Engineering a nanobody against a bacterial HTH asnC-type domain-containing protein

The surface that this nanobody covers on its target, a bacterial HTH asnC-type domain-containing protein, is built from helices and loops near the start of the chain, together with a loop near the far end. Several nonpolar side chains lie there, with charged ones around them.

The target sequence is: MKFPALDLIDRCLLDLLQADARQSLDRLAEAVSLSAPAVQRRIKRLRESGVIVRDAVEIQPAAVGLPMTFIVTVELEHERADQVDKFRRKVANEALVQQCYYVTGDSDFVIIALAQSMDDFEAMTRRLFFDDANIRRFRTAVVMGKPLRSLAVPANYVADPPQRGSAAGS

The starting nanobody is: QVQLVESGGGLVQSGDSLRLSCTASGRSLSDLALGWYRQAPGKRRELVADIYRTGRTQYADSVKGRFTISRDNTKDTVYLQMNSLKPEDTAVYYCNALDVRELKLYWGKGTQVTVSS

Structure prediction before any mutation:
């Protein structure tokens, strides 16, 4: 997959849109000191090229009756490509699963799920894991407090490479 | 508030070299990503080159191998070395700077570069 090269204007617009996608073209144009039509053309290109994936809203889960968040780690017995894909498809059909990652390390998957209650979560684990012979084990952590949750991608992030002995940065 | 002042433009002949400078005031240049853009009559403003805070650069295909962007943070100045100039390079050249914390771009007033045959 290949994306177009992004210039400083594009990167600035991406961060502005991630902070508030509903700001007017005039406010965006003011921020980058370009005309509104020039900004509009750039945003259109960013959408058409797939750099901007889609527009969506963020919903407070508690407001819709899903106040609990769980982190689930899953180990498979076998990791053939068809078995990994089968598990991914099953998880994709589960409405309460918000995120699912195939990972390196001690576990094969990390899942972020929402739930109405502990009982609701336990029912979900029965749907996903109980009748699946390829699940070796799963472990659950309940998220406490307000999570720092964001899918934002810092489009202007430019970090110096880590330097050996950079204690002055402390 | 960042203020950018370009200098170094002028009239030159095809094949000549020219060095543009852009000096920043109001903020340290070391905190900014910087770029050069150009706009020919009747055309849209286009990227020429940019340079990130890390020193990483990118160039438009039309100038690769001929133009070099660089920065001198001790002088708060970004440069555009333009070699092997062509009539197609004729444009107003603008310096810009991105303040990532404000999410705001600043532009200079531009400097004219004219390349005759």
């Amino acid at each position: 997959m290949k994306f177009p090269a992004l210039d400083l204007i594009d990167r600035c617009l991406l961060d502005l849109l991630q902070a508030d996608a509903r700001q007017s073209l005039d406010r965006l144009a003011e921020a980058v000191s370009l005309s509104a039509p020039a900004v509009q053309r750039r945003i259109k290109r960013l959408r058409e090229s797939g750099v901007i994936v889609r527009d969506a809203v963020e919903i407070q889960p508690a407001a819709v009756g899903l106040p609990m968040t769980f982190i689930v780690t899953v180990e498979l017995e076998h990791e053939r490509a068809d078995q990994v894909d089968k598990f991914r498809r099953k998880v994709a059909n589960e409405a309460l699963v918000q995120q699912c990652y195939y990972v390196t390390g001690d576990s094969d998957f990390v899942i972020i799920a929402l739930a109405q209650s502990m009982d609701d979560f336990e029912a979900m684990t029965r749907r996903l894991f109980f009748d699946d012979a390829n699940i070796r084990r799963f472990r659950t952590a309940v998220v406490m407090g307000k999570p720092l949750r964001s899918l934002a991608v810092p489009a202007n992030y430019v970090a110096d490479p880590p330097q050996r002995g950079s204690a002055a940065g402390s | 508030q960042v203020q950018l002042v370009e200098s170094g433009g002028g009239l030159v002949q095809s094949g000549d070299s020219l060095r543009l400078s852009c000096t920043a005031s109001g903020r340290s240049l070391s905190d900014l990503a910087l770029g050069w853009y150009r706009q020919a009559p009747g055309k849209r403003r286009e990227l020429v080159a940019d340079i990130y805070r890390t020193g990483r650069t990118q160039y438009a295909d039309s100038v690769k191998g001929r133009f070099t962007i660089s920065r001198d943070n001790t002088k708060d100045t970004v440069y555009l070395q333009m070699n092997s100039l062509k009539p197609e390079d004729t444009a107003v050249y603008y310096c810009n700077a991105l303040d990532v914390r404000e999410l705001k771009l600043y532009w200079g007033k531009g400097t004219q570069v004219t390349v005759s045959s």

Residues are numbered sequentially along each chain, without an antibody numbering scheme. All structures and effects on binding described here are inferred by computation, not observed in experiments.

At the outset, the binder's CDR1 and CDR2 meet target L8, while CDR3 lies across target I9, C12, L16 and V32. Framework residues also take part, reaching target D7, I9 and S33. Each design below makes one change to the current lead, the best design so far, and is compared with it.

The first design carries L103H, replacing a CDR3 leucine that rests against target D15 and L16. The change is predicted to be harmful and is dropped. Histidine touches the same two residues, but binder Y52 loses its hydrogen bond to target R11 and its contact with target V158. A polar ring may be a poorer partner for L16 than leucine is.

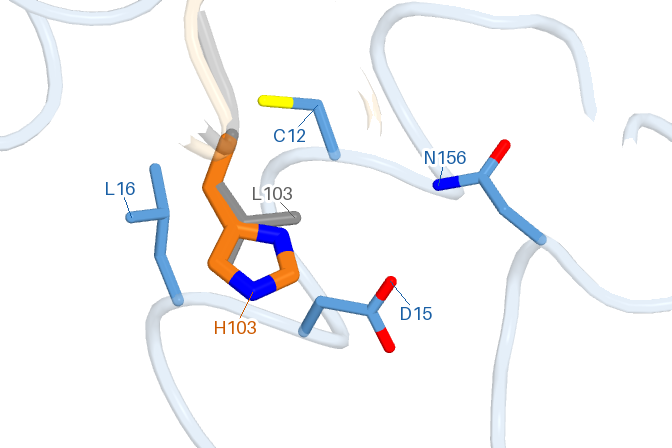
L103H is shown with the old side chain in gray, the new one in orange, and target C12, D15, L16 and N156 in blue. Dashes in these pictures mark polar contacts in a single prediction; some don't hold up in repeat predictions, and the text doesn't count them.

L105R alters a CDR3 leucine that lies against target I9 and V32 and forms a backbone-to-backbone hydrogen bond with target A31. This is predicted to be very harmful, so the starting design remains the current lead. The variant cannot be placed reliably on the target. Probably a long, charged side chain is difficult to accommodate between these nonpolar neighbors.

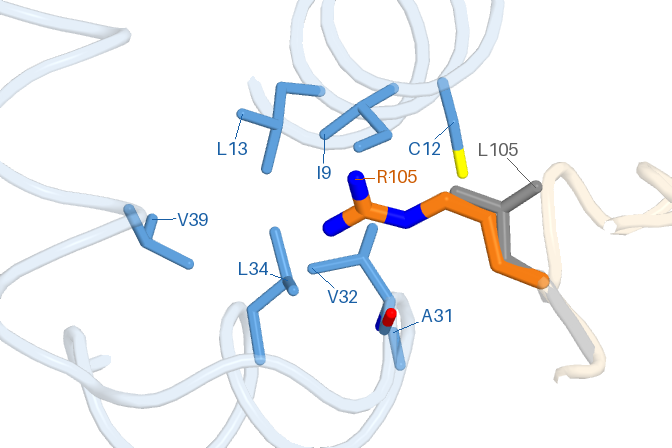
The L105R variant is laid onto the earlier design's pose, among target residues including I9, C12, A31 and V32.

In CDR2, R53I replaces an arginine that only grazes target A159 and D160. The change is predicted to be harmless but brings no gain, and it is not kept. Isoleucine makes no consistent contact with the target, which suggests that the interface depends little on this side chain.

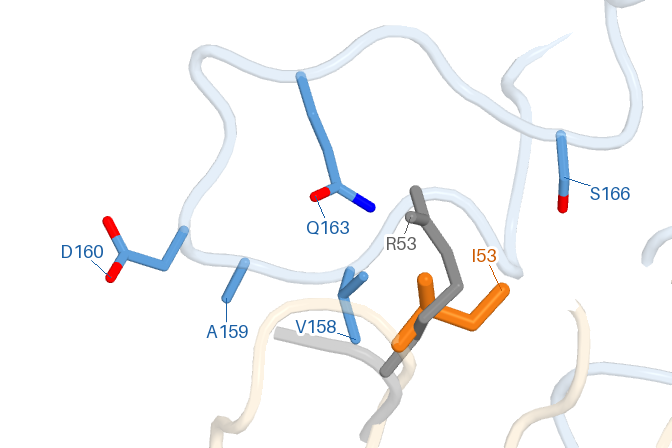
R53I is shown with target V158, A159, D160, Q163 and S166.

Q58V removes a CDR2 glutamine that hydrogen-bonds to the backbone of target L6. Its predicted effect is neutral, and the current lead stands. Valine cannot make that bond and has no lasting target contact, while binder R53 gains hydrogen bonds to the backbone of target A159 and P161. The gains may offset the loss, or the original bond may be worth little.

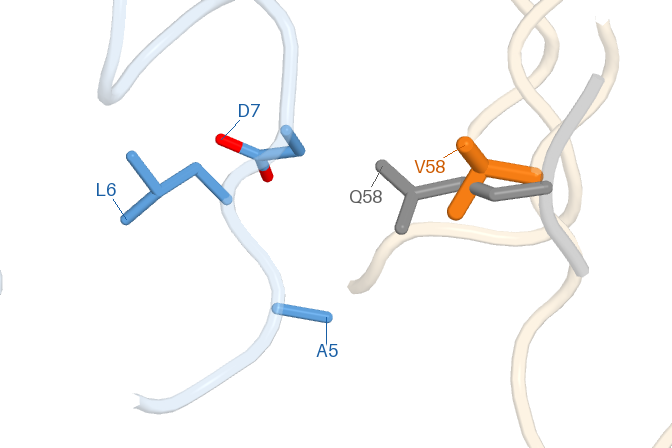
Q58V appears beside target A5, L6 and D7.

L105Y puts an aromatic ring in place of the CDR3 leucine that contacts target I9, A31 and V32. The change is predicted to be strongly harmful and is rejected. No dependable binding arrangement emerges. Since tyrosine is uncharged, the difficulty it shares with arginine may be bulk, a polar tip, or both.

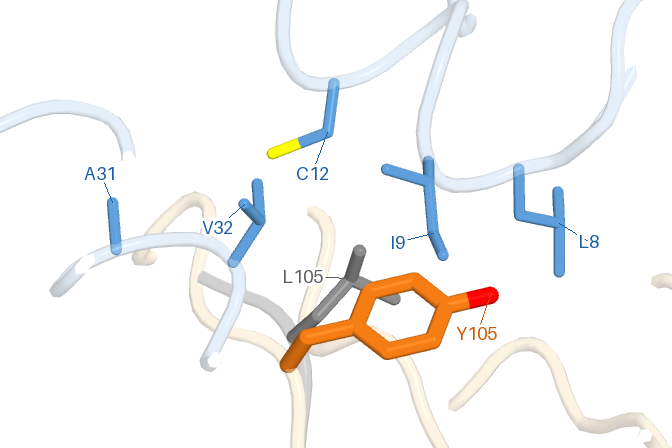
L105Y is shown with target L8, I9, C12, A31 and V32.

L105I exchanges the same leucine, beside target I9 and V32, for its isomer. This change is predicted to be helpful, and the design becomes the current lead. Isoleucine keeps both contacts and the backbone bond to target A31, adds contact with target C12, and hydrogen-bonds through its own backbone to target S33. Branching closer to the main chain probably fits this nonpolar patch better without adding volume.

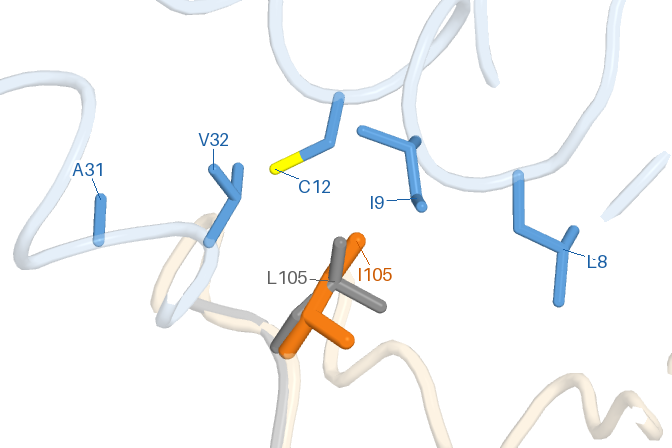
L105I is shown with target L8, I9, C12, A31 and V32.

With L105I in place, D50W replaces a CDR2 aspartate that touches target L8 and hydrogen-bonds to its backbone. Tryptophan is predicted to be very harmful here, so aspartate stays. The modelled complex is too uncertain to show new contacts. A likely explanation is that the large ring both removes a hydrogen-bond acceptor and crowds L8.

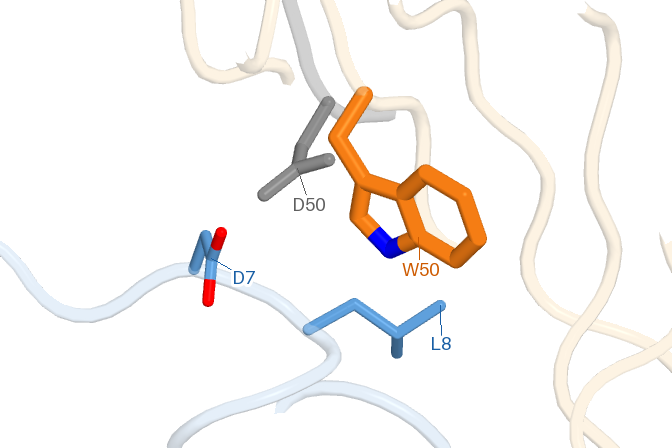
D50W appears next to target D7 and L8.

G35V adds a side chain to a CDR1 glycine that makes only faint contact with target L8. The predicted effect is severely harmful, and the change is discarded. The variant finds no convincing position on the target. Glycine may matter for the room it leaves, either at the interface or within the nanobody itself, so a faint contact need not mean that there is space to fill.

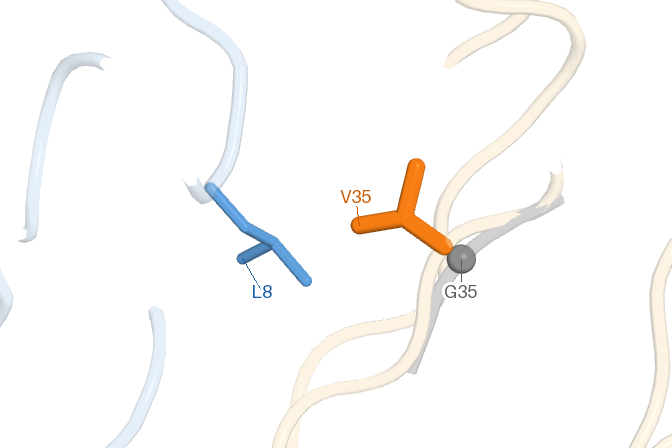
The G35V variant is laid onto the earlier design's pose beside target L8.

V100T changes a CDR3 valine that leans on target N156 and D160. It is predicted to be neither helpful nor harmful, and valine is retained. Threonine, similar in shape, preserves both contacts and adds a hydrogen bond to D160. The new bond may do no more than replace those that the two groups would make with water.

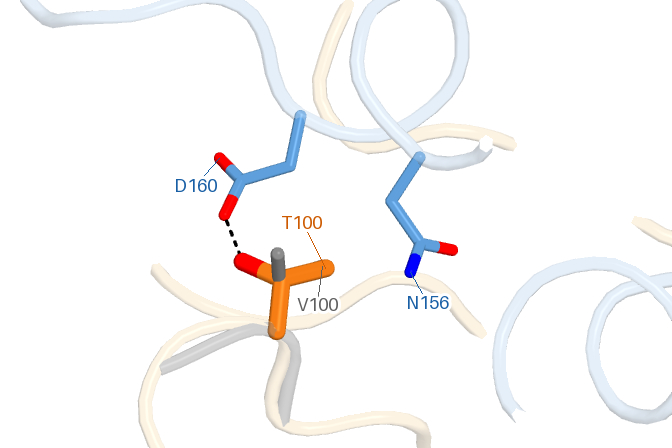
V100T is drawn with target N156 and D160.

A33D introduces a negative charge in CDR1, where alanine sits against target L8. The change is predicted to be helpful and joins L105I in the current lead. Aspartate itself only brushes L8. Binder T54 gains contact with target V158, and binder R56 comes near the like-charged target R11. Meanwhile, binder Y52 loses contact with target L8 and A159, and binder R53 loses a salt bridge to target D160. These shifts do not readily explain the gain, although the added negative charge might ease the approach to R11.

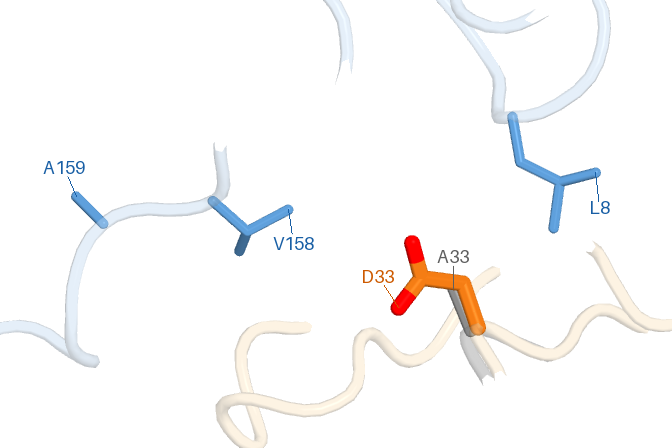
A33D is shown with target L8, V158 and A159.

Y52W enlarges a CDR2 tyrosine that lies against target R11 and V158 and hydrogen-bonds to R11. The larger ring is predicted to be harmless, with no advantage, and is not adopted. Tryptophan keeps both contacts but lacks the bond. Among other shifts, binder D33 gains a salt bridge to target R11, while binder D50 loses its hold on target L8. Gains and losses seem to balance.

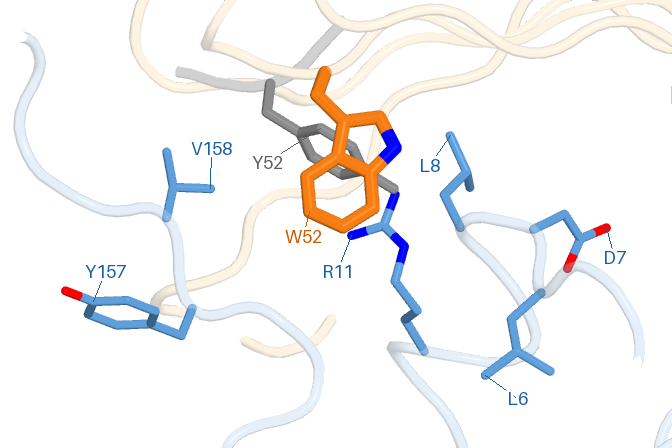
Y52W appears among target L6, D7, L8, R11, Y157 and V158.

I105Y replaces the CDR3 isoleucine, which now touches target L8, I9, C12 and V32 and bonds through its backbone to target A31 and S33. The change is predicted to be highly harmful, and isoleucine stays. No trustworthy complex is obtained. Tyrosine has now fared badly in two backgrounds, supporting the inference that this site needs a compact aliphatic side chain.

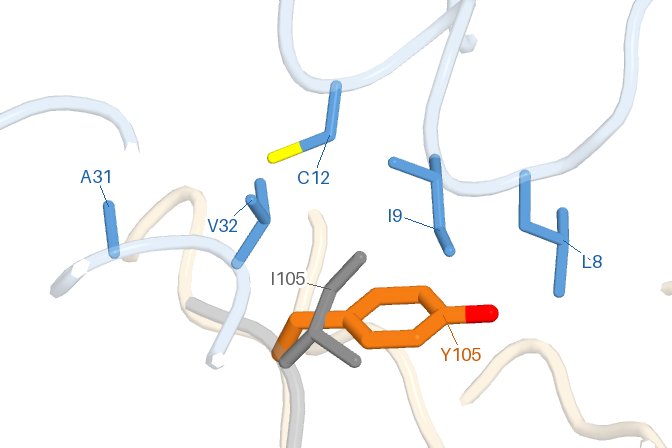
I105Y is drawn with target L8, I9, C12, A31 and V32.

At the neighboring CDR3 position, K104R swaps one positive side chain for another where lysine lightly touches target C12 and A31. The predicted effect is neutral, leaving the current lead as it is. Arginine adds only a glancing contact with target E30, and binder R56 no longer sits close to target R11. Neither side chain appears to engage the target closely enough for the swap to matter.

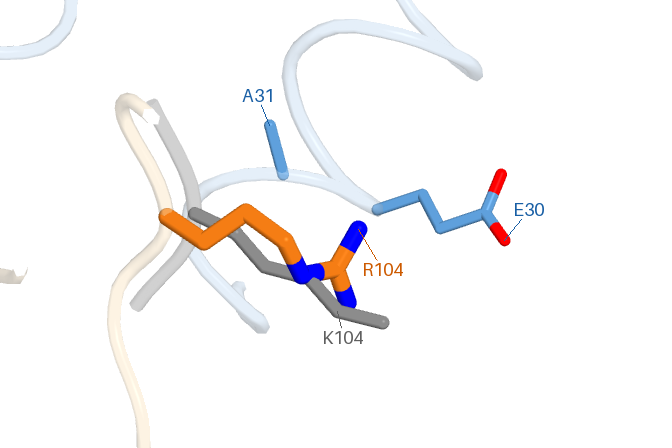
K104R is shown near target E30 and A31.

D33G removes the side chain of the CDR1 aspartate that brushes target L8. This is predicted to be harmful, so aspartate is kept. Glycine touches L8 just as lightly, while binder Y52 regains contact with L8 and binder R53 regains its salt bridge to target D160. Both interactions were also present with alanine, so they do not guarantee a better design. Aspartate's advantage may lie in its charge, and glycine may also make the loop more flexible.

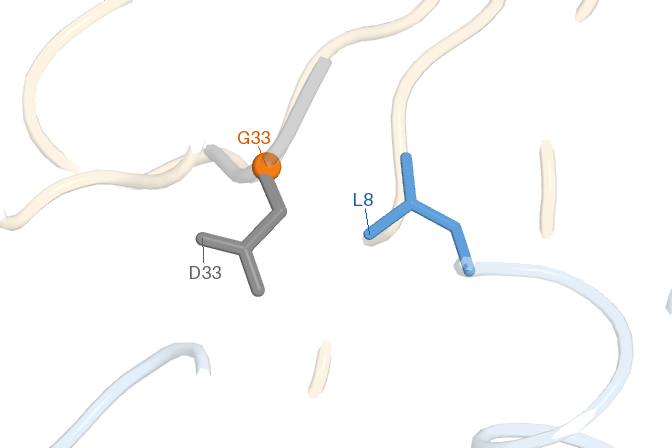
D33G is shown beside target L8, with the old binder laid onto the new pose.

Q58I places isoleucine at the CDR2 position whose glutamine bonds to the backbone of target L6. The change is predicted to be harmless but no improvement, and it is set aside. Isoleucine scarcely reaches L6, while binder D50 and T54 gain contacts with target D7 and D160, respectively. With two nonpolar replacements tolerated, the glutamine's hydrogen bond looks dispensable.

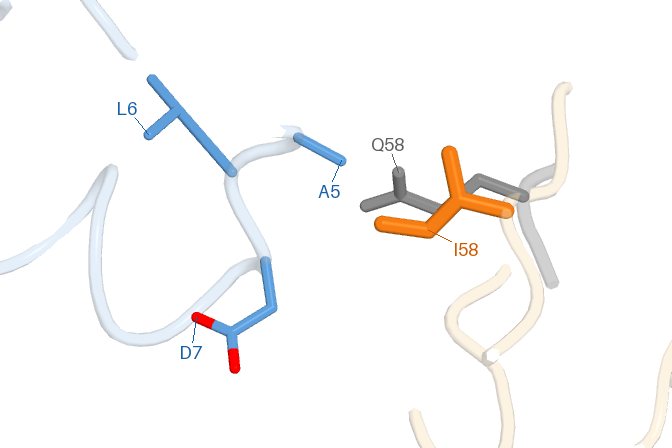
Q58I appears beside target A5, L6 and D7.

N96I replaces a CDR3 asparagine that has only slight contact with target L8 and I9. The predicted result is neutral, and asparagine remains. Isoleucine settles against L8, as do binder D33 and Y52, but binder I105 loses its contact with L8 and binder W107 loses one with target S33. The packing seems to be redistributed without being improved.

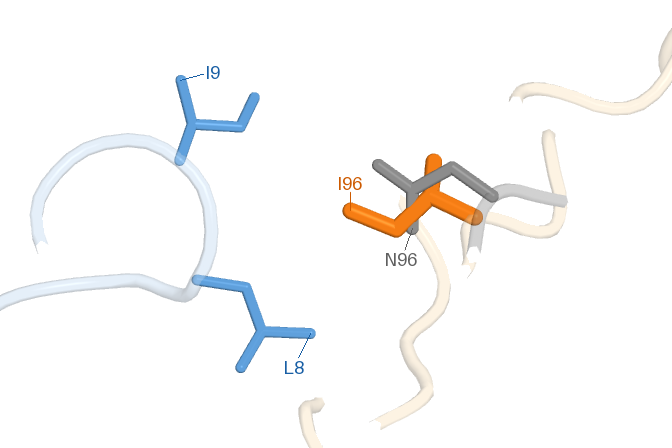
N96I is drawn with target L8 and I9.

L98M changes a CDR3 leucine that rests on target L8 and C12. Methionine is predicted to be harmless, though no better, and is not carried forward. It maintains both contacts and also reaches target N156. Either nonpolar side chain appears to cover this spot adequately.

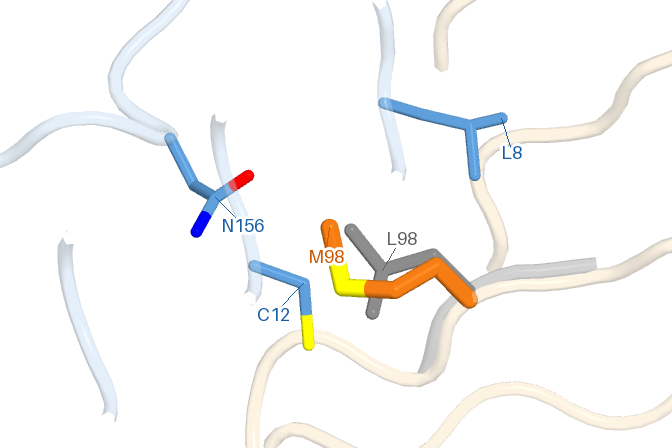
L98M is shown with target L8, C12 and N156.

The best design overall is A33D/L105I. It is predicted to be far better than the starting nanobody, although its interface is modelled with only moderate confidence.

Its sequence is: QVQLVESGGGLVQSGDSLRLSCTASGRSLSDLDLGWYRQAPGKRRELVADIYRTGRTQYADSVKGRFTISRDNTKDTVYLQMNSLKPEDTAVYYCNALDVRELKIYWGKGTQVTVSS

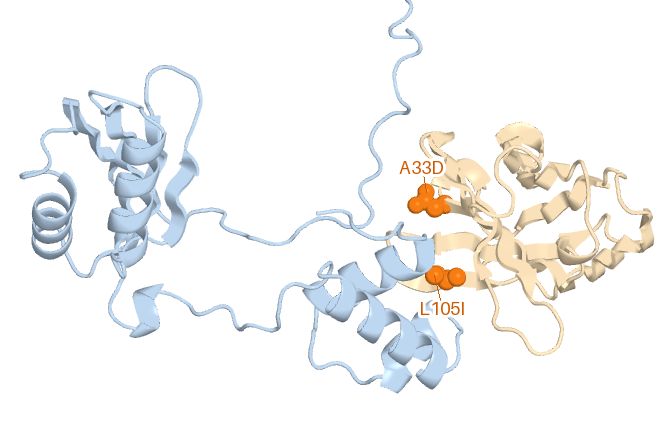
The whole final complex has the target in pale blue, the binder in pale orange, and the A33D/L105I side chains as orange spheres.

The predictions favor a binder that covers the target's nonpolar L8, I9, C12, L16 and V32 with closely fitting hydrophobic side chains. Binder position 105 does best with isoleucine, ahead of leucine, with its backbone bonded to target A31 and S33. Position 103 favors leucine over histidine, and position 98 accepts leucine or methionine. Framework Y37, L47 and W107 extend the modelled interface over target D7, I9 and V32 through L34, but their preferences are untested.

Near target L8, the predictions favor small binder residues: aspartate at 33 over alanine or glycine, glycine at 35, and aspartate at 50, where it bonds to the target backbone. Either tyrosine or tryptophan serves at 52, against target R11 and V158. Binder positions 53, 58, 96, 100 and 104 tolerate the changes tried without benefiting from them. What the predictions most strongly disfavor is added bulk around target L8 and I9: arginine or tyrosine at binder position 105, tryptophan at 50, and even valine at 35.